User: Here are the two sequences, target first and then the starting nanobody.
Target, BamE: MAVQPPAPLPTPAPARPKRIVKEETKEPERLASVDPKSLIGLQPNAVERLLGSPTNVTRSTPSLVWTYAGQGCSFKVVFYPDIKTESFHALKFSASNGEDNSCIRNILTVKSNGPS
Starting nanobody: DVQLVESGGGLVQAGGSLRLSCAASGFTFNDPLMYWGRQAPGKGREWVSGIDEDTGDTAYASSVKGRFTISRDNAKNTLYLQMNNLKPEDTALYYCVKLVLTISRGGRRLVYRFYWGQGTQVTVSS

In silico complex, binder last:
Amino acid sequence: MAVQPPAPLPTPAPARPKRIVKEETKEPERLASVDPKSLIGLQPNAVERLLGSPTNVTRSTPSLVWTYAGQGCSFKVVFYPDIKTESFHALKFSASNGEDNSCIRNILTVKSNGPS
Amino acid sequence: DVQLVESGGGLVQAGGSLRLSCAASGFTFNDPLMYWGRQAPGKGREWVSGIDEDTGDTAYASSVKGRFTISRDNAKNTLYLQMNNLKPEDTALYYCVKLVLTISRGGRRLVYRFYWGQGTQVTVSS
Repeated sequence: MAVQPPAPLPTPAPARPKRIVKEETKEPERLASVDPKSLIGLQPNAVERLLGSPTNVTRSTPSLVWTYAGQGCSFKVVFYPDIKTESFHALKFSASNGEDNSCIRNILTVKSNGPS
Repeated sequence: DVQLVESGGGLVQAGGSLRLSCAASGFTFNDPLMYWGRQAPGKGREWVSGIDEDTGDTAYASSVKGRFTISRDNAKNTLYLQMNNLKPEDTALYYCVKLVLTISRGGRRLVYRFYWGQGTQVTVSS
């Protein structure tokens, strides 16, 4: 009876495959889906493409600091100069409330709420 | 056009001092960020010190803090680096670097450009 090929592992159940994606990957999550760690190493133009224009730009020698104001938090990206490549690169980031992921989602949500 | 000309380098014994100058032309010395960088033989360029001309804030690489002092004279459009207690590992070609920033009002977009000179050689004998 049991002379069948090792069946497709239930792994399938893996189902997982699930592909639950459907309900969770809805637009809301996508709108706020930027991993703060993905900012590291980016030049200002690349950060601007991800987060939009900063609310404020300040200098903290030798760095430049971009601040994004959100509801109840602010998010900072710190760019350091790289004289060898003649560019700036993001090397640090922080949220004022210590919650980097939620703060960046808040910033992105505010920007995507449409104009009023 | 922006030009930066470094001078003041030379040969000095360990423990000695030198003062580097960077004469700037083609702009006023009111742009905010100036740096000194250096390149040791066979190595890449590294940042040494910087100054924000609006606030007067200075910063130094850990390897030179306490020994080097950056300063400026806006009337002469000149940046200085006073180097004291020099060590053989300070041997390098030293560059003055100017960062020019522009922020577009309509987009608040940051645009920047680096200018640098030919450098002045500092050699510290042991």
What is the target, and which part of it matters here?

Expert: It is outer membrane protein assembly factor BamE from Rhizomicrobium, part of the machinery that inserts barrel proteins into the bacterial outer membrane. The face to watch is mostly strand: target Val57, Arg59, Ser63, Leu64, Trp66, Pro81, Asp82, Glu86, Ser87 and Phe88. Target Pro44 and Glu48 lie in helices, and Ser53, Pro54, Thr61, Pro62, Ile83 and Lys84 in loops. Greasy and aromatic side chains therefore sit beside both positive and negative charges. Structures and verdicts alike come from computation, not from the bench: each call that a replacement helps, hurts or leaves binding alone is a prediction. At the outset, the model cannot place the nanobody on the target reliably. Residues are numbered straight along each chain, not by an antibody scheme.

User: Trial 1 combines Arg109→Gly + Phe114→Asn, both in CDR3. One removes a long charged side chain, the other swaps an aromatic ring for a small polar group. What happens?

Expert: Arg109→Gly + Phe114→Asn is predicted to be harmful, so the template stays as it is. Neither the old nor the new residues have a dependable placement, so no contact explains the result. Losing the ring at 114 may matter, but the pair can't be separated.

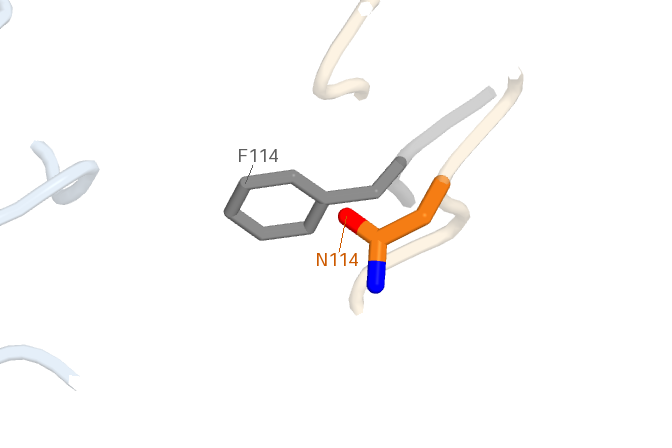
Close-up of the binder's Phe114→Asn, old side chain gray and new one orange; target residues would be blue, but none is close enough to be drawn. Dashes in these pictures mark polar contacts in a single prediction; the text counts only contacts that most of the models share.

User: Trial 2 keeps Arg109 and tries Asp57→Lys in CDR2 + Phe114→Met in CDR3. That reverses a charge and trades a ring for a flexible, greasy chain. Does it work?

Expert: Predicted binding is reduced with Asp57→Lys + Phe114→Met, and the template is kept. Again there are no trustworthy contacts on either side of the change. Met is greasy but not aromatic, so the missing ring is one possible reason; the reversed charge at 57 is another suspect.

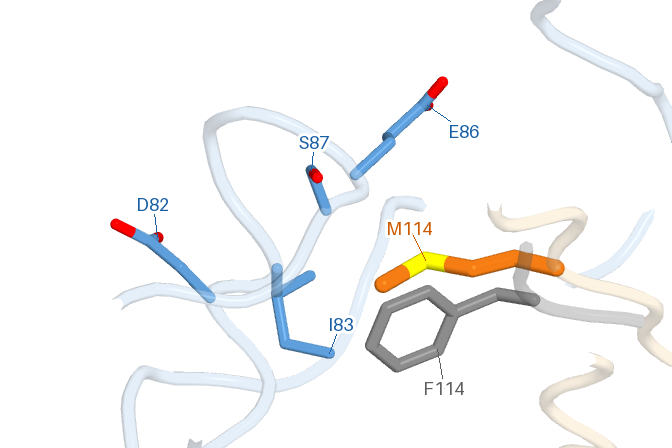
Close-up of the binder's Phe114→Met, with target Asp82, Ile83, Glu86 and Ser87.

User: In trial 3, Asp57→Thr in CDR2 joins Leu99→Phe in CDR3. The first drops a charge, and the second adds a ring. Better or worse?

Expert: Worse: the modelled interface deteriorates with Asp57→Thr + Leu99→Phe, and neither is carried forward. No reliable contacts are available to say why. Both replacements tried at 57 so far remove its negative charge, which may count against them, though each came with a partner.

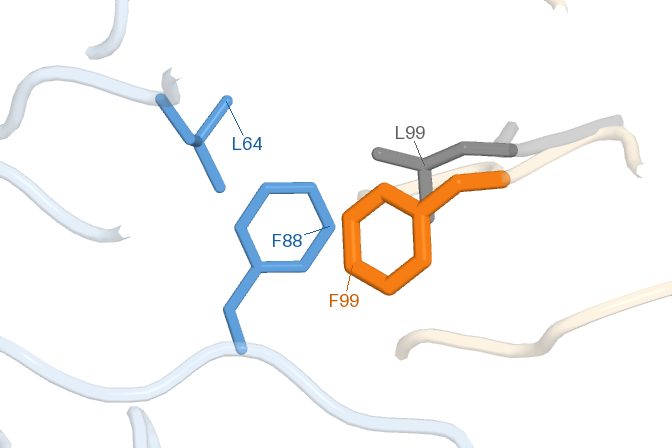
Close-up of the binder's Leu99→Phe, with target Leu64 and Phe88.

User: Trial 4 is Leu33→Tyr in CDR1 + Tyr112→Phe in CDR3. One position gains a hydroxyl and a ring, the other loses just a hydroxyl. How does the template respond?

Expert: Predicted affinity falls with Leu33→Tyr + Tyr112→Phe, so the template doesn't change. The interface is still unresolved. Phe can't make the hydrogen bonds that Tyr's hydroxyl allows, which may be part of the cost, but the larger residue at 33 could equally be to blame.

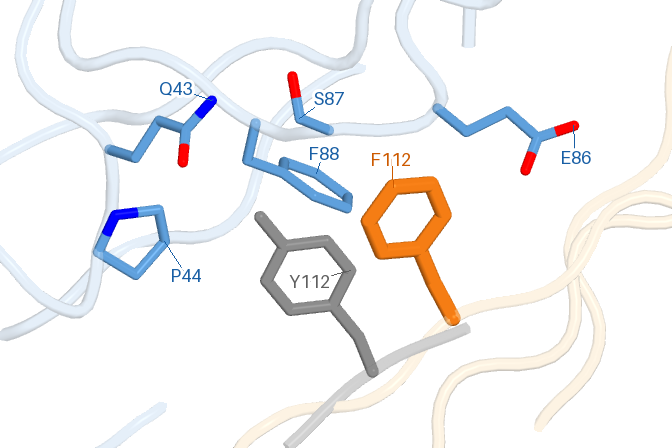
Close-up of the binder's Tyr112→Phe, with target Pro44, Glu86, Ser87 and Phe88 among the residues drawn.

User: Trial 5 returns to two CDR3 positions with Arg109→Asn + Phe114→Arg. It takes a positive charge from one and places one at the other. Any gain?

Expert: None. Arg109→Asn + Phe114→Arg is predicted to be harmful, and the template stands. Contacts offer no help here. At 114, Asn, Met and now Arg have all been in losing combinations; what they share is the lack of an aromatic ring, so that is a reasonable suspicion rather than a finding.

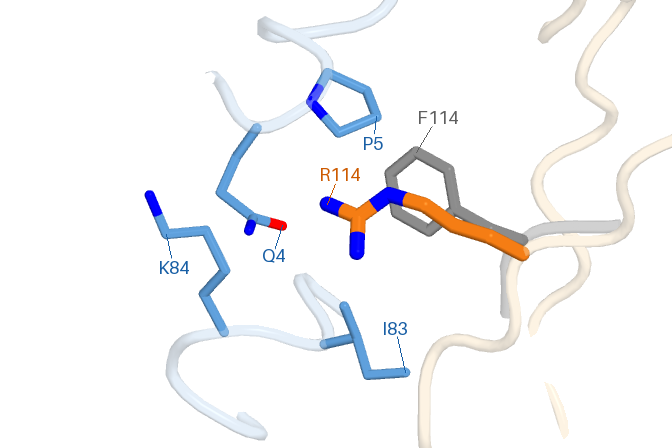
Close-up of the binder's Phe114→Arg, with target Gln4, Pro5, Ile83 and Lys84.

User: Trial 6 has three replacements: Tyr35→Glu in CDR1, Asp52→Thr in CDR2 and Ile103→Tyr in CDR3. What is the verdict?

Expert: The modelled interface deteriorates with Tyr35→Glu + Asp52→Thr + Ile103→Tyr, and the template is retained. With no dependable placement before or after, blame can't be assigned. Putting a charge where Tyr35 had a ring is a plausible problem.

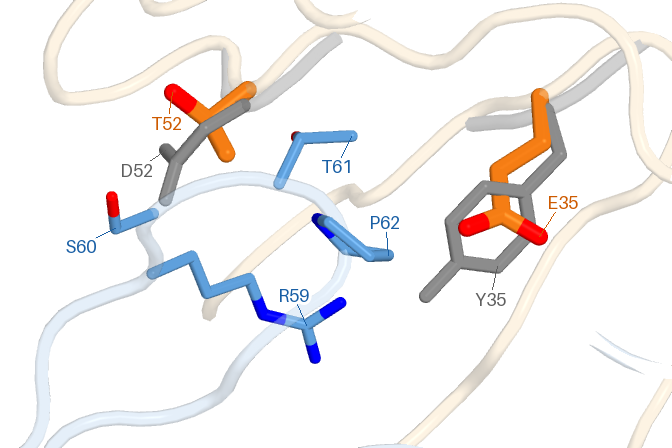
Close-up of the binder's Tyr35→Glu and Asp52→Thr, with target Arg59, Ser60, Thr61 and Pro62.

User: Trial 7 changes CDR2 twice, with Asp54→Arg and Ala59→Asn, and CDR3 once, with Val97→Met. Does this trio do better?

Expert: No, predicted binding is reduced by Asp54→Arg + Ala59→Asn + Val97→Met. The template carries on unchanged. The three alter charge, polarity and size all at once, and the contacts don't reveal which one matters.

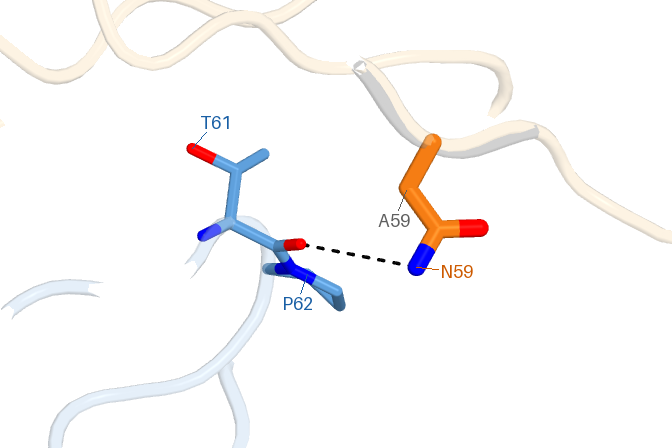
Close-up of the binder's Ala59→Asn, with target Thr61 and Pro62.

User: Trial 8 puts Leu110→Arg beside Tyr112→Phe, both in CDR3. A greasy residue becomes a positive one, and the Tyr hydroxyl goes again. What now?

Expert: Leu110→Arg + Tyr112→Phe is predicted to be harmful, so neither is kept. Tyr112→Phe has now lost in two different pairings, which fits a useful hydroxyl at 112. The result says little about Arg110 by itself, and no reliable contacts settle it.

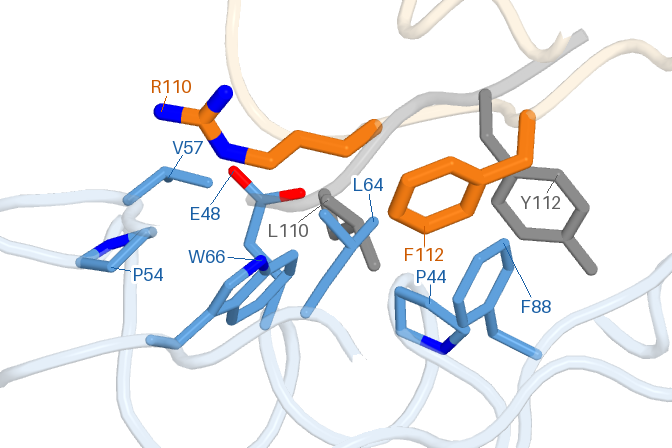
Close-up of the binder's Leu110→Arg and Tyr112→Phe, with target Pro44, Glu48, Leu64, Trp66 and Phe88 among the residues drawn.

User: Trial 9 pairs Ile103→Leu with Phe114→Trp, both in CDR3. The first barely alters size or greasiness; the second keeps a ring but enlarges it. How does it fare?

Expert: Predicted binding is improved, and Ile103→Leu + Phe114→Trp becomes the new template. The nanobody now has a credible placement. Trp114 lies against target Pro81, Ile83, Glu86, Ser87 and Phe88, and its side chain hydrogen-bonds to the backbone of Glu86. Leu103 has no lasting contact with the target. The likely reason is Trp's broad aromatic surface, which the earlier replacements at 114 lacked, although the pair was tested only together.

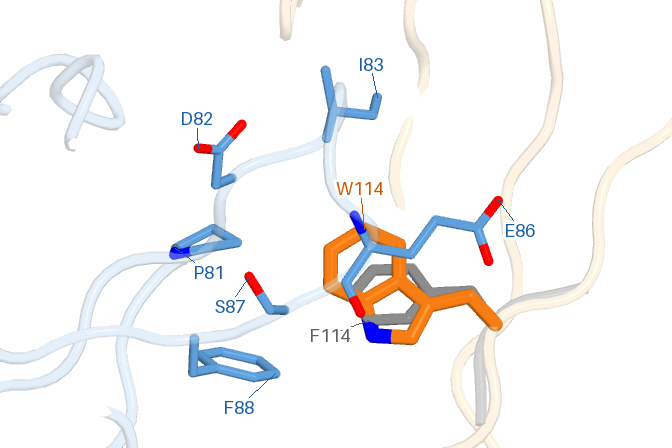
Close-up of the binder's Phe114→Trp, with target Pro81, Ile83, Glu86, Ser87 and Phe88 among the residues drawn.

User: From that template, trial 10 makes Leu110→Arg + Val111→Ile in CDR3. Arg110 returns, this time with Tyr112 intact. Does the setting matter?

Expert: It seems to: the modelled interface improves, and both replacements are carried forward. Leu110 had no steady contact. Arg110 forms a salt bridge with target Glu48, rests against Glu48 and Trp66, and hydrogen-bonds to Glu48 through its own backbone. Opposite charges probably help here. Ile111, like Val111, makes no steady contact, and the nanobody also shifts on the target, so the credit stays shared.

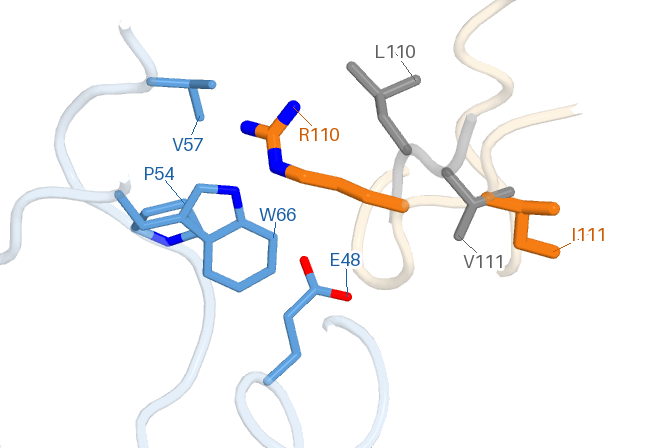
Close-up of the binder's Leu110→Arg and Val111→Ile, with target Glu48, Pro54, Val57 and Trp66.

User: Trial 11 takes Asp54→Ile in CDR2 with Arg110→Leu + Trp114→Phe in CDR3. The last two restore starting residues. What is the effect?

Expert: Predicted affinity falls sharply, and the template is kept. Before the change, Asp54 has a salt bridge with target Arg59, Arg110 has one with target Glu48, and Trp114 covers the patch around target Ile83 and Phe88. Afterwards the model no longer has a reliable placement. Removing two charged partners is a likely cause, but the loss belongs to all three replacements together.

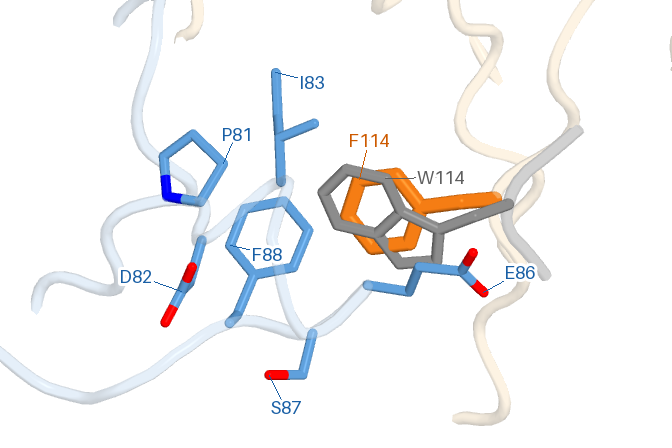
Close-up of the binder's Trp114→Phe, with target Pro81, Ile83, Glu86, Ser87 and Phe88 among the residues drawn.

User: Trial 12 is a single replacement, Leu33→Met in CDR1. It exchanges one greasy side chain for a longer, more flexible one. Does so small a change register?

Expert: Yes, Leu33→Met is predicted to be helpful and joins the template. Leu33 touches target Arg59, Thr61 and Leu64. Met33 keeps Arg59 and Leu64, gives up Thr61, and gains Pro62 and Phe88. Its longer greasy chain may suit this patch better. The nanobody shifts a little too, but with nothing else replaced, the gain traces to this one substitution.

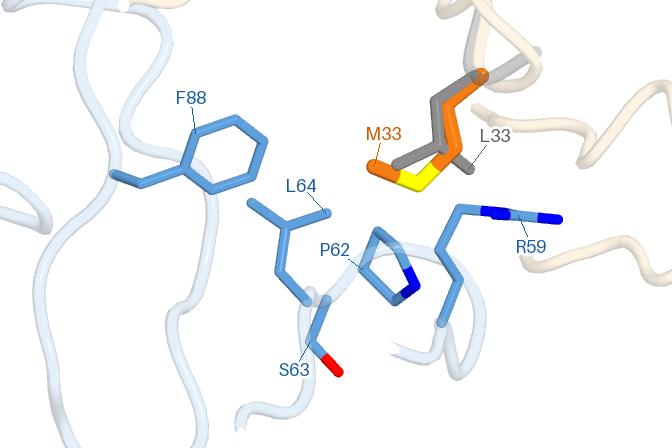
Close-up of the binder's Leu33→Met, with target Arg59, Pro62, Leu64 and Phe88 among the residues drawn.

User: Trial 13 replaces Tyr35→Gly in CDR1 and Tyr112→Leu + Arg113→Leu in CDR3. Two aromatic rings and a charge go. What follows?

Expert: A large predicted loss follows, and none of the three is kept. In the template, Tyr35 rests on target Pro62 and Pro81, and its side chain hydrogen-bonds to the backbone of Pro62; Tyr112 lies against target Leu64 and Phe88. Arg113 has no steady contact. The replacements leave no reliable placement. Loss of the two rings is the likeliest reason, though their shares can't be divided.

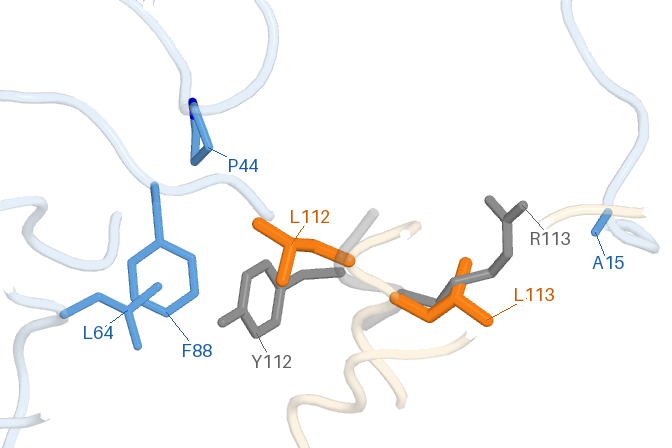
Close-up of the binder's Tyr112→Leu and Arg113→Leu, with target Ala15, Pro44, Leu64 and Phe88.

User: Trial 14 joins Pro32→Phe in CDR1 to Asp54→Arg in CDR2. A ring arrives at one site and a charge flips at the other. Is that tolerated?

Expert: No, the modelled interface deteriorates badly, and the template remains. Pro32 sits against target Arg59, and Asp54 forms a salt bridge with that same residue. With Arg54 the favorable pairing is gone, which may explain part of the loss. The model can't place the new version with confidence.

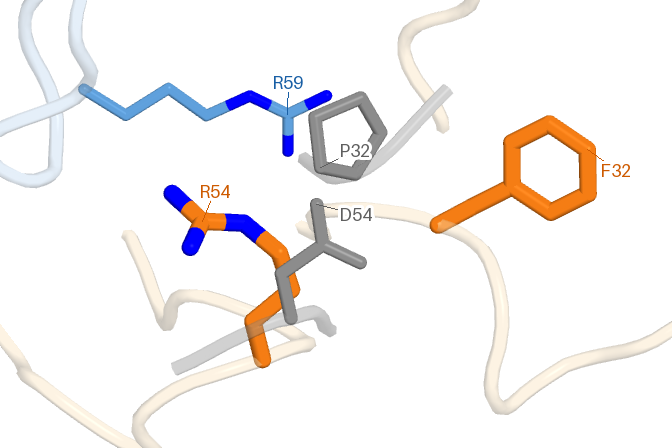
Close-up of the binder's Pro32→Phe and Asp54→Arg, with target Arg59.

User: Trial 15 repeats Pro32→Phe + Asp54→Arg and adds Phe29→Ser in CDR1. Does the third replacement make a difference?

Expert: It does: this trio is predicted to be helpful and becomes the template. Since the pair alone was a large loss, adding Phe29→Ser is what separates the two outcomes. The contacts don't show why, as neither Phe29 nor Ser29 touches the target steadily. Phe32 reaches target Leu64 as well as Arg59, and the backbone of binder Asp31 gains a hydrogen bond to Arg59. Arg54 now lies near Arg59, like charge beside like, so that contact is hardly the source of the gain. The nanobody has also shifted.

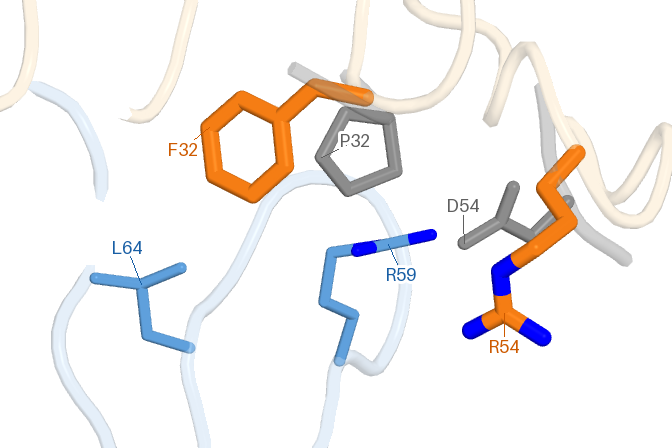
Close-up of the binder's Pro32→Phe and Asp54→Arg, with target Arg59 and Leu64.

User: Trial 16 stays in CDR2 with Gly50→Arg + Asp57→Asn. The smallest residue becomes a long charged one, and an acid becomes its neutral relative. Is the template better for it?

Expert: Much worse: predicted binding is strongly reduced, and both replacements are dropped. Gly50 and Asp57 had only slight contact with target Thr61. Arg50 does reach target Pro62, but the nanobody shifts. Met33 loses target Arg59 and Phe88, and Tyr35 loses its hydrogen bond to the Pro62 backbone. Some new contacts form elsewhere without rescuing the prediction. Arg's bulk at 50 may be what disturbs the fit.

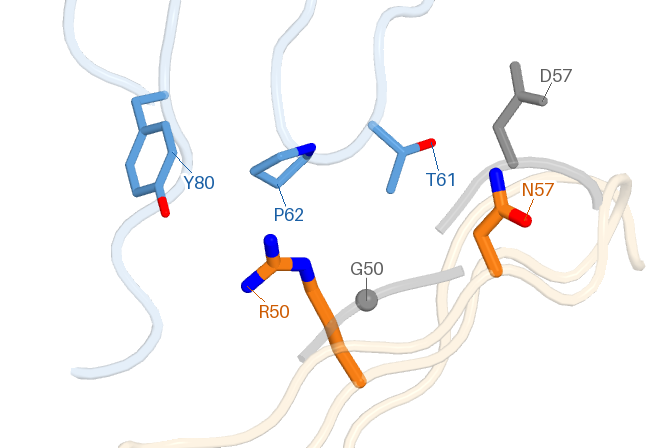
Close-up of the binder's Gly50→Arg and Asp57→Asn, with target Thr61, Pro62 and Tyr80.

User: Trial 17 introduces two acids in CDR3, Leu101→Glu + Arg113→Asp. What do they do?

Expert: Predicted affinity rises, and both enter the template. Their own contacts explain little: Glu101 only grazes target Val57 and Leu64, and Asp113, like Arg113, has no steady contact. The gains lie elsewhere. Binder Tyr95 now rests on target Ile83, while the backbones of Arg108 and Arg110 hydrogen-bond to target Ser53 and Glu48. How the two acids bring this about is unclear.

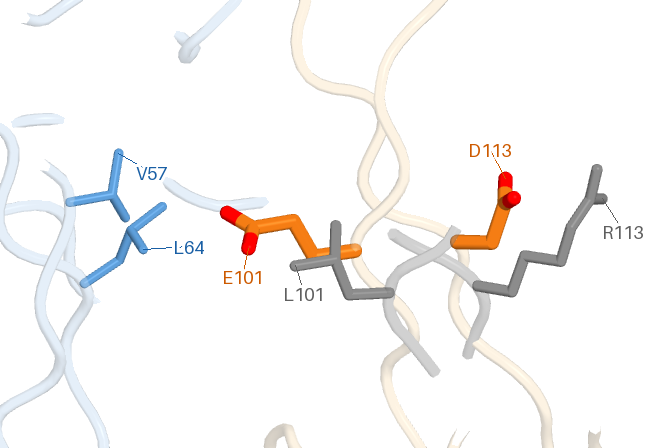
Close-up of the binder's Leu101→Glu and Arg113→Asp, with target Val57 and Leu64.

User: Where does the template end up?

Expert: The version from trial 17 is the best overall, with a large predicted improvement over the start and an interface the model now places confidently.
Final nanobody: DVQLVESGGGLVQAGGSLRLSCAASGFTSNDFMMYWGRQAPGKGREWVSGIDERTGDTAYASSVKGRFTISRDNAKNTLYLQMNNLKPEDTALYYCVKLVETLSRGGRRRIYDWYWGQGTQVTVSS

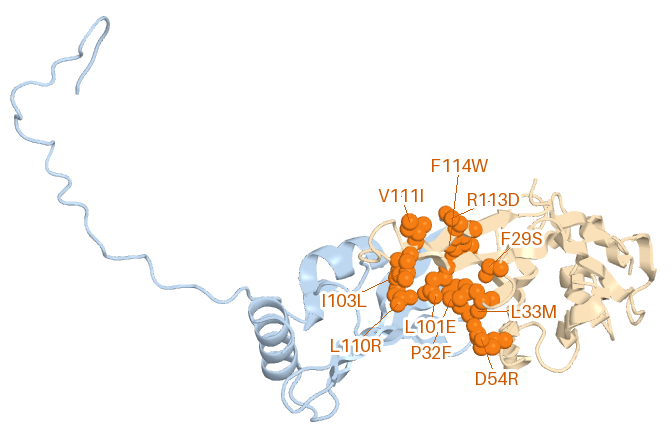
The whole final complex, target pale blue and binder pale orange, with the side chains that differ from the start as orange spheres.

User: So what does this target want from a binder?

Expert: The predictions favor an aromatic core. Trp114 covers target Pro81, Ile83 and Phe88; Asn, Met, Arg and a return to Phe all lost there, though always in company. Tyr112 spans target Pro44, Leu64, Trp66 and Phe88 and hydrogen-bonds to Trp66, so it calls for both a ring and a hydroxyl: Phe and Leu both failed in combinations. Tyr35 does similar work at target Pro62 and Pro81.

Around that core, position 33 favors a flexible greasy chain, with Met over Leu the cleanest result of all. Position 110 favors Arg near target Glu48 and Trp66, provided Tyr112 is kept. Framework residues help as well: Arg45 forms a salt bridge with target Glu86, and Trp116 hydrogen-bonds to it. Asp52 pairs with target Arg59.

What to avoid is bulk at Gly50 and, more tentatively, any loss of the acid at 57, where Lys, Thr and Asn all lost alongside other changes. Arg54 deserves caution: it sits near target Arg59 and gained only in the company of Ser29 and Phe32. Ser29, Glu101 and Asp113 are favored for reasons their contacts don't show. Whether any of these nanobodies truly binds BamE is still unknown.